Editing a nanobody against a Flavobacterium DUF6265 protein

The target, a DUF6265 domain-containing protein from Flavobacterium croceum (possibly just one domain of it): MKYFYIVILFCFLSCKNETVSPNLIGKKSLVEKANWFLGSWENKSDMGDFYEKWQRVNDSLYQAESFILVKKDTVFYEQVRLKQKKDSLYMIVSVRNQNKEKPVVFYLTQNSENQLTFENPKHDFPTKIVYKKATTDSIVASIEGKQNGKKVQEYFPMKKSK

The starting nanobody: QVQLQESGGGLVQAGGSLRLSCTTSGLTFTSVFISWFRQAPGEEREFVGAIRVSSGVTDYADSVKGRFTISRDNAKNTFYLQMNSLKTEDTAVYYCAAGFVLFNRDDRNVAYWGQGTQVTVSS

Folding the sequences together gives this model.
């Protein structure tokens, strides 16, 4: 063969598209599906300046700071850890001055080239966080869920800082 | 530039009603809440109520729940605090405020303050 042994030898050299490279890289690199998060992002406005800064910590952990400045004051600040454990990806969020800064964990539920979706249906608000790649240099983060029985959805468009 | 201006304060008898207005400009950020706080002489500033601009979801302090209502005039970028069944303990300077992202009762999340309007409830 063209027998199994001979085919395996040639597959190592030419035909391991499905089983050797892409599948292993995909599973081993789940956190790397968030590589387009990495860097500094901003949205400056009259209401305030929004910043989000992502950096790679190691092969299974990325982290970020997200904050809003009004004049010299930080009026919103959160820390985010994006942590891979085996085949799962977790977004762990801590907001300064809220919930005694207890972290909230969201689980990856959808991923594609241009979107990552994280959910926690047990949380009061938000229950879903979405990162969507709009262009090479722009992303839109969003949060959604229910507050007082009403659907709430908020968007945070941002552009890469130079 | 964000600007918040309160109006509609004044003197009213207990049991009466009053509507405060907060005229806003420059509210261009997507995750904004408008809140009302009040401060009586010698007291700390306290939360009255808030509205998330995008959804209209509201929250109220227990002391005013059922008596006060926050609403919006979309055409004018104006927010209202309707105050019914007023009590003498409602006497205070009332402030309109704007904040971002997470809806809570804490003035540490306020980014912008109005100048305040006096409400005096007489017995």
């Amino acid at each position: 063969m063209k027998y199994f042994y001979i085919v395996i030898l040639f597959c190592f050299l030419s035909c391991k598209n499905e089983t050797v490279s892409p599948n292993l890289i995909g599973k081993k690199s789940l956190v790397e599906k968030a590589n387009w998060f990495l860097g500094s992002w901003e949205n400056k406005s009259d209401m305030g300046d929004f910043y989000e800064k992502w950096q790679r910590v190691n092969d299974s952990l990325y982290q970020a700071e997200s904050f809003i400045l009004v004049k010299k004051d930080t009026v919103f600040y959160e820390q985010v850890r994006l942590k891979q454990k085996k085949d799962s990806l977790y977004m762990i969020v801590s907001v300064r001055n809220q919930n005694k800064e207890k972290p909230v964990v969201f689980y990856l539920t959808q991923n594609s080239e241009n979107q990552l979706t994280f959910e926690n249906p047990k949380h009061d608000f938000p229950t879903k966080i979405v990162y969507k790649k709009a262009t090479t240099d722009s992303i839109v983060a969003s949060i959604e869920g229910k507050q007082n029985g009403k659907k709430v959805q908020e968007y945070f468009p941002m552009k890469k800082s130079k | 530039q964000v600007q918040l201006q309160e109006s509609g304060g004044g003197l009213v008898q207990a049991g009466g009603s009053l509507r405060l207005s907060c005229t806003t400009s420059g509210l261009t950020f997507t995750s904004v809440f408008i809140s009302w706080f009040r401060q009586a002489p010698g007291e700390e500033r306290e939360f009255v109520g808030a509205i998330r601009v995008s959804s209209g979801v509201t929250d109220y302090a227990d002391s005013v729940k059922g008596r006060f209502t926050i609403s919006r005039d979309n055409a004018k970028n104006t927010f209202y605090l309707q105050m019914n069944s007023l009590k003498t303990e409602d006497t205070a300077v009332y402030y309109c405020a704007a904040g971002f992202v997470l809806f809570n009762r804490d003035d540490r999340n306020v980014a912008y303050w109005g100048q305040g309007t006096q409400v005096t409830v007489s017995s």

The site lies on the target's strands and adjoining loops, where hydrophobic M47, F50, I68, V75, F76 and F156 sit alongside polar N97, Q98, Q147 and E154. The binder approaches with its three variable loops, CDR1, CDR2 and CDR3. Both chains are numbered sequentially, without an antibody numbering scheme.

Every structure and binding effect here is computed, not measured. Each round edits the baseline, the best design so far, and edits carry forward only if they improve on it.

1. Imagine a binder that differs from the start only by F103P in CDR3. How would its affinity compare? Result: predicted affinity is higher, and this becomes the baseline. The old phenylalanine only grazes target Q147, whereas the proline's backbone hydrogen-bonds to target Q98. Binder N109 gains hydrogen bonds to target N97, and binder L102 trades target F76 for F125. Proline restricts the backbone, so it may hold the loop in a useful shape.

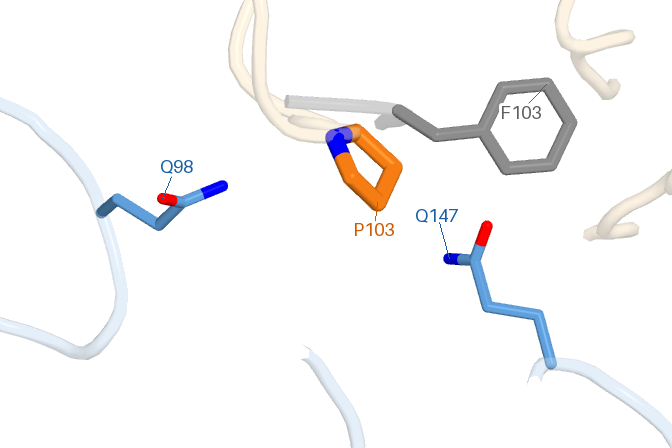
F103P near target Q98 and Q147, with the old side chain gray, the new one orange and target residues blue. Each close-up shows one of several predicted models, with close polar atoms joined by dashes; the text goes by what most predictions agree on, which may be fewer bonds.

2. Do S31Y in CDR1 and D59E in CDR2 compromise recognition? Result: no, predicted recognition improves, and both edits stay. Tyrosine gives up serine's hydrogen bond to target E154 but still lies against E154 and F156, and also reaches I68. Binder F29 moves from target F50 and I68 toward S45 and G48. Position 59 makes no lasting contact either way, so a ring covering hydrophobic surface is the likelier explanation, though neither edit is tested alone.

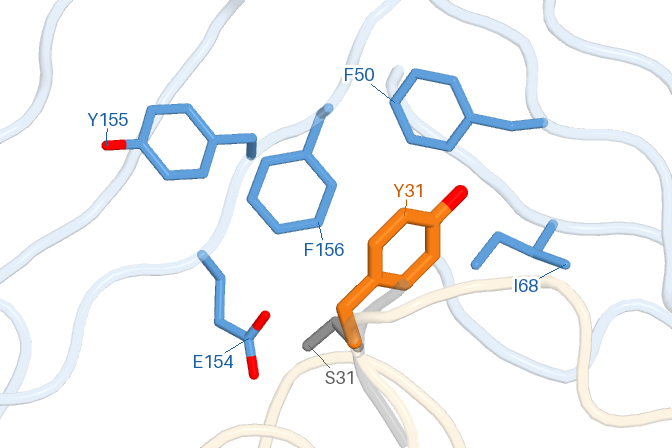
S31Y among target F50, I68, E154 and F156.

3. Claim: N109Y in CDR3 leaves binding about equal to the baseline. True or false? Result: false; predicted binding is far worse. Asparagine rests against target N97 and hydrogen-bonds to it, while the tyrosine variant cannot be placed reliably. A large, rigid ring may not fit here.

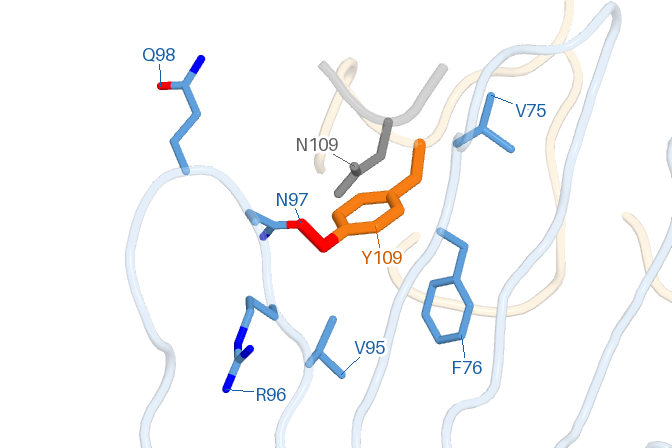
N109Y near target V75, F76 and N97.

4. Suppose the only edit is D106L in CDR3. How would affinity compare? Result: it is predicted to be much lower. The aspartate has no persistent contact with the target, yet the variant has no dependable binding position. The contacts do not explain this; aspartate may help shape the loop.

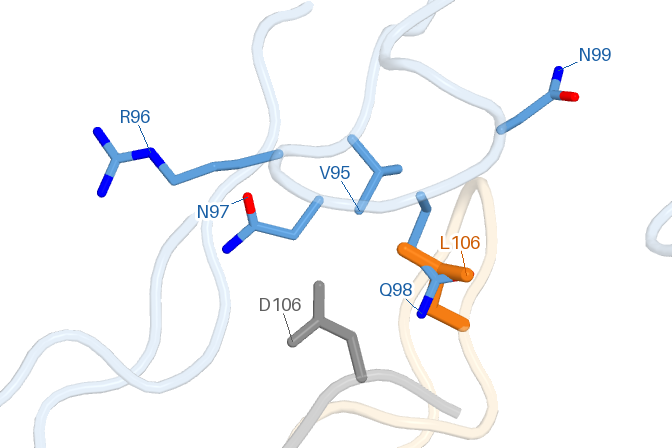
D106L near target R96, N97 and Q98, overlaid on the baseline pose.

5. Do F100N and A111S, both in CDR3, compromise recognition? Result: yes, severely, in the prediction. In the baseline, F100 lies against target M47, I68 and V75, and A111 also touches V75. With both made polar, no clear binding arrangement emerges. Polar groups probably suit this greasy patch poorly, although the two effects cannot be separated.

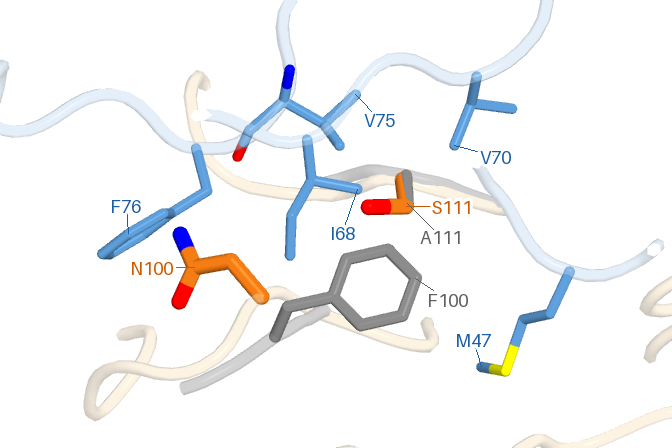
F100N and A111S near target M47, I68 and V75, overlaid on the baseline pose.

6. Claim: Y31T in CDR1 with S54R in CDR2 binds about as well as the baseline. True or false? Result: false; modelled binding is much weaker, and the variant's placement is uncertain. Threonine is too short to replace a ring spanning target I68, E154 and F156. Arginine might seem a natural partner for E154, but it may be too long where serine already makes a hydrogen bond. Either edit could be responsible.

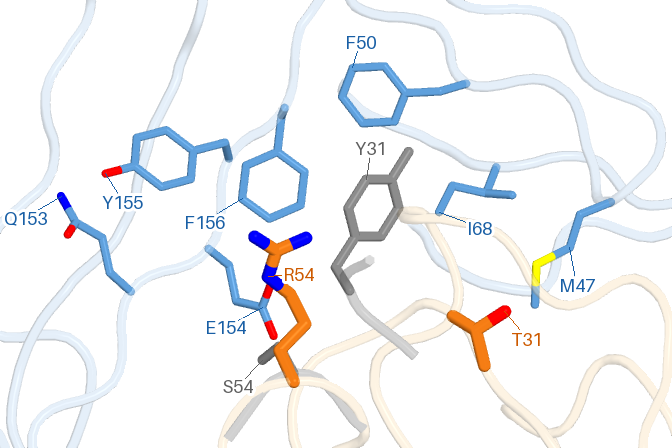
Y31T and S54R near target I68, E154 and F156, overlaid on the baseline pose.

7. Picture the baseline with F29W in CDR1 and N109L in CDR3. How would its affinity compare? Result: computed affinity rises, and both edits join the baseline. Tryptophan keeps phenylalanine's contacts with target S45, M47 and G48 and extends to N43, D49, F50 and I68. Leucine cannot hydrogen-bond through its side chain, but it stays against target N97 and adds V75, apparently fitting where tyrosine does not. Binder Y31 exchanges target E154 for F50, and binder L102 regains target F76. Broader packing plausibly explains the gain, which belongs to the pair.

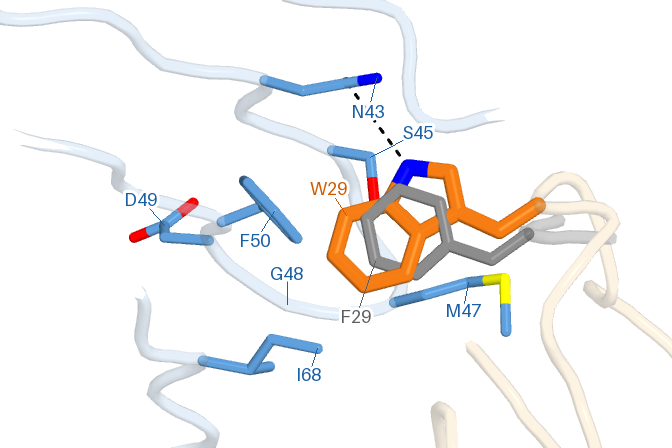
F29W among target N43, S45, M47, F50 and I68.

8. Does R105P in CDR3 compromise recognition? Result: yes, predicted recognition suffers greatly. Neither residue holds a contact with the target, but the binder settles differently: its Y31 leaves target F50, and its R52 stops packing against target F125 and E154. Proline may impose an unsuitable bend here, with effects that reach the other loops.

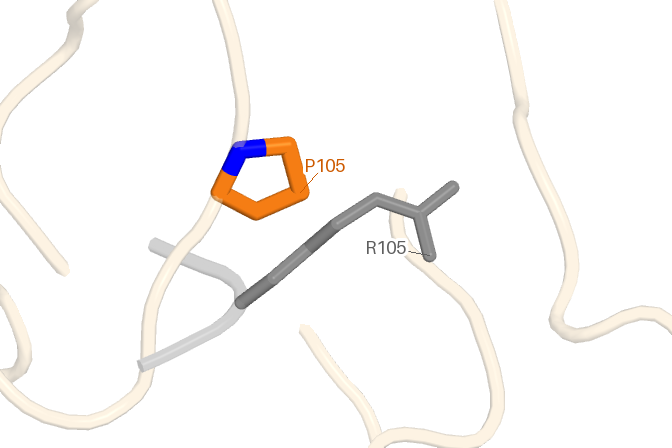
R105P with the baseline overlaid on the variant's pose and no target residue close enough to draw.

9. Claim: S55M in CDR2 with L102A in CDR3 binds about as well as the baseline. True or false? Result: false; binding is expected to be far poorer, with no trustworthy placement. Baseline S55 touches target V152, and L102 touches target F76 and Q98. Methionine may crowd the first spot, while alanine probably leaves a gap at the second.

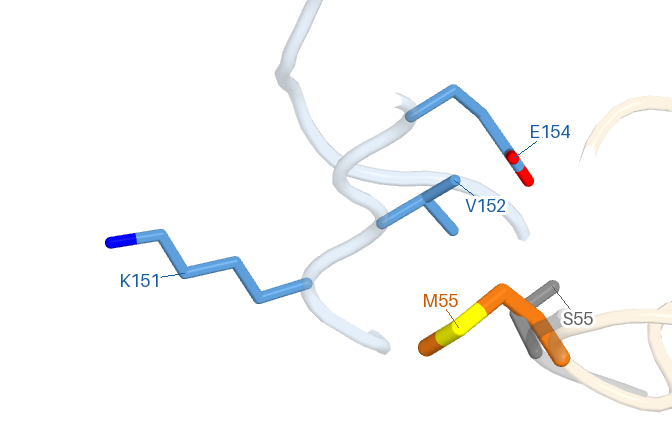
S55M beside target K151, V152 and E154.

10. Consider Y31R in CDR1 together with L102Y in CDR3. How would affinity compare? Result: predicted affinity drops sharply. Arginine keeps target F156 and hydrogen-bonds to the backbone of Y155, but loses F50. The new tyrosine keeps target F76 but loses Q98. The binder also repositions, pulling its W29 off target G48, D49 and F50. The added hydrogen bond seems a poor trade for that packing.

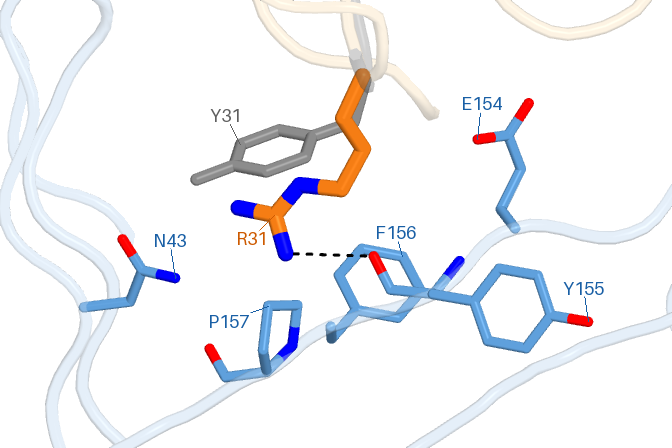
Y31R near target E154, Y155 and F156, with the baseline overlaid on the variant's pose.

11. Do Y31T in CDR1 and P103M in CDR3 compromise recognition? Result: yes, heavily, according to the prediction, which leaves the complex ill-defined. Threonine removes the ring touching target F50 and F156. P103 has no regular contact in this baseline, but methionine may loosen its loop. Y31T features in a second large loss, again with a partner edit.

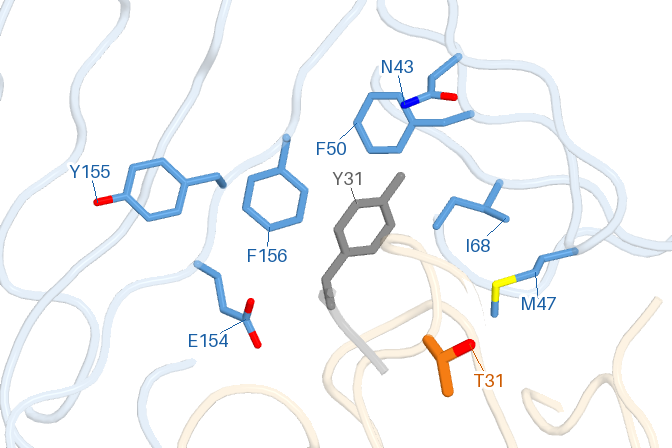
Y31T near target F50 and F156, overlaid on the baseline pose.

12. Claim: T30K in CDR1 with Y112F in CDR3 binds about as well as the baseline. True or false? Result: false; computed binding is much worse. Position 30 only brushes the target in either form. Phenylalanine still lies against target M47 and V70, but lacks tyrosine's hydrogen bond to the M47 backbone. This suggests the hydroxyl matters, though the lysine could contribute.

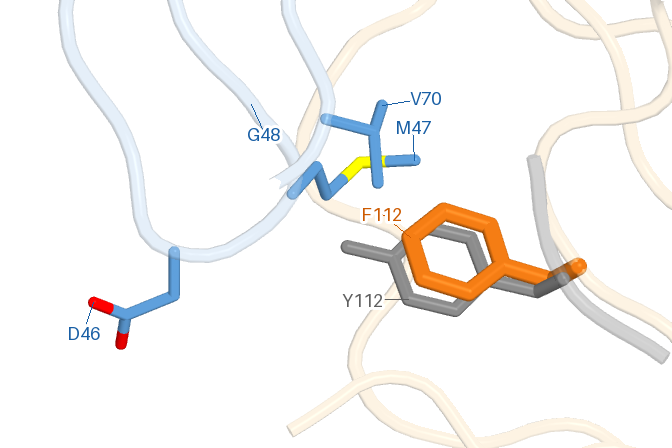
Y112F beside target M47 and V70.

13. Imagine the baseline carrying S55R in CDR2 and Y112D in CDR3. How would its affinity compare? Result: predicted affinity is far lower, and the binder's position is unresolved. Aspartate removes the ring that covers target M47 and V70. Arginine replaces the small serine beside target V152 and brings positive charge near K150. Either mismatch could account for the loss.

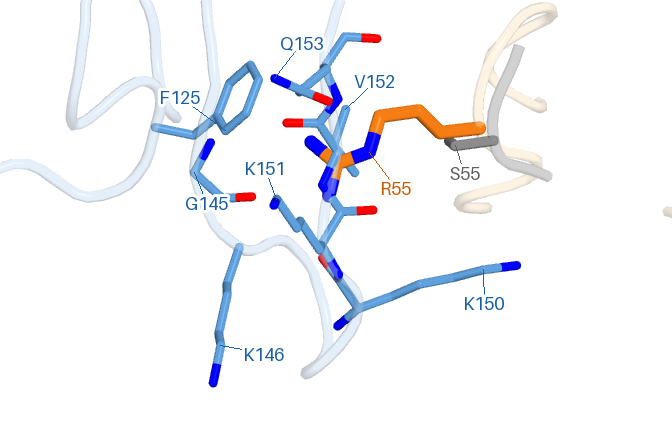
S55R near target K150, K151 and V152, overlaid on the baseline pose.

14. Do Y31F in CDR1 and V57Q in CDR2 compromise recognition? Result: yes, modelled recognition is much poorer. Phenylalanine keeps target F156 and swaps F50 for I68 and E154, with a backbone hydrogen bond to E154. Glutamine keeps target Q147 but loses K150. Binder R52 also loses packing with target E154, and binder T58 its backbone hydrogen bond to target N148. The damage may lie mainly in CDR2, so the value of the Y31 hydroxyl remains open.

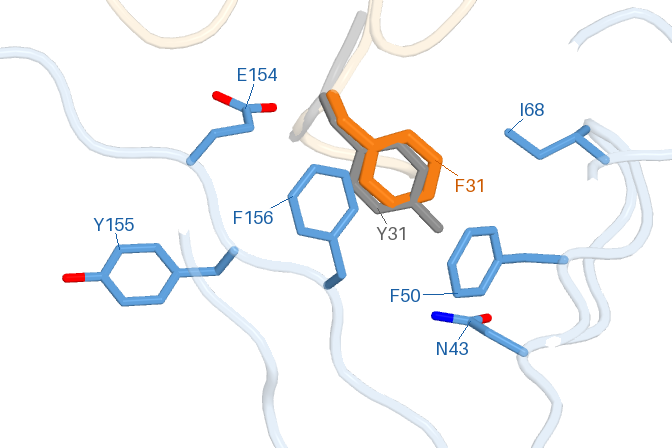
Y31F among target F50, I68, E154 and F156.

15. Claim: G56Y in CDR2 with F100L in CDR3 binds about as well as the baseline. True or false? Result: false; predicted binding falls steeply, and no arrangement is convincing. Glycine merely skims target K150, but may allow a turn that tyrosine resists. Leucine is hydrophobic, yet may cover target M47 and I68 less well than phenylalanine's flat ring.

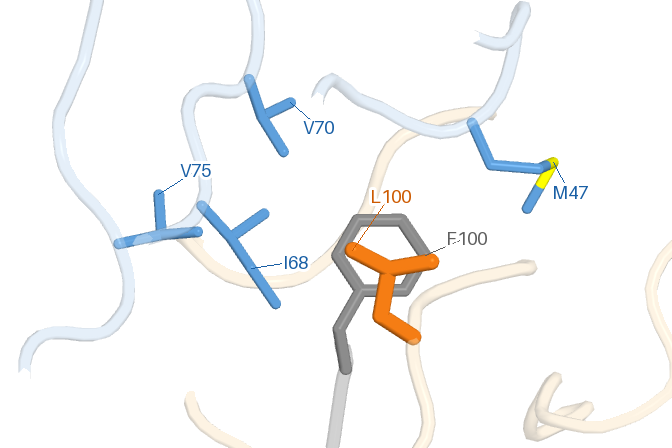
F100L near target M47 and I68, overlaid on the baseline pose.

16. Suppose the edits are Y31P in CDR1 and A111I in CDR3. How would affinity compare? Result: it is expected to be much lower, with the binder's placement in doubt. Proline removes the ring against target F50 and F156 and constrains the loop. Isoleucine may be too bulky where alanine already touches target V75.

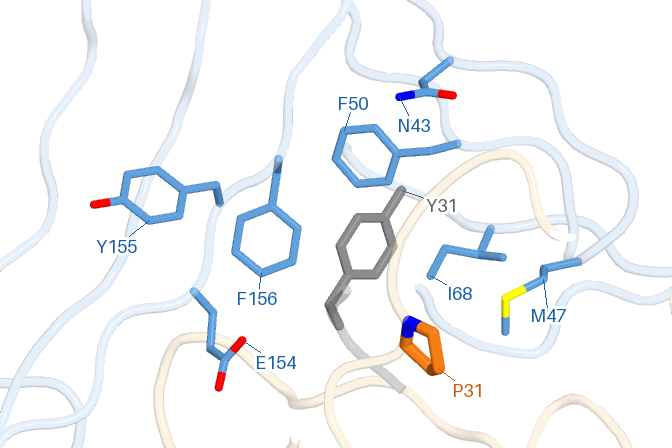
Y31P near target F50 and F156, overlaid on the baseline pose.

The best design comes from round 7 and carries F29W, S31Y, D59E, F103P and N109L. Its interface is modelled with confidence, and it is predicted to bind far better than the start.

Its sequence: QVQLQESGGGLVQAGGSLRLSCTTSGLTWTYVFISWFRQAPGEEREFVGAIRVSSGVTEYADSVKGRFTISRDNAKNTFYLQMNSLKTEDTAVYYCAAGFVLPNRDDRLVAYWGQGTQVTVSS

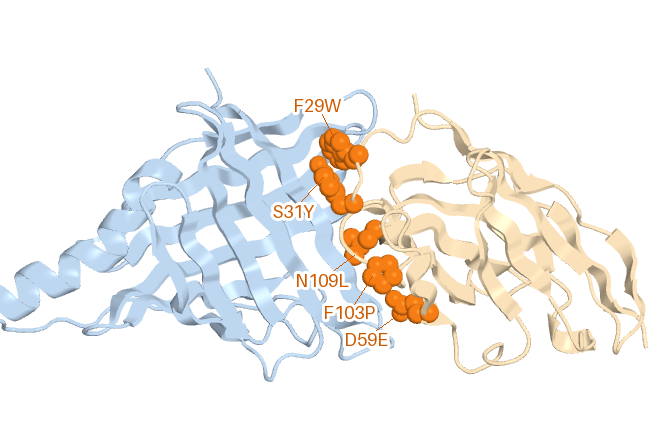
The final complex, with the target pale blue, the binder pale orange and side chains that differ from the start as orange spheres.

The predictions favor aromatic cover for the target's hydrophobic strands and M47 loop: binder W29 across M47, F50 and I68, Y31 against F50 and F156, F100 against M47 and I68, and Y112 against M47 and V70, with its hydrogen bond to the M47 backbone. Around target V75 and F76, they favor aliphatic side chains: binder V101, L102, L109 and a small A111.

In CDR2, the favored design pairs binder R52 with target E154 through a salt bridge and with Q147 through a hydrogen bond. Binder S54 also hydrogen-bonds to E154, with compact residues at 55 to 57. In CDR3, the predictions favor proline at 103 and keeping R105 and D106, although none holds a lasting contact in the final design.

They argue against tyrosine at 109, proline at 105 and leucine at 106. Less certainly, because those edits come in pairs, they discourage removing the interface rings or adding bulk at 54 to 57 and 111.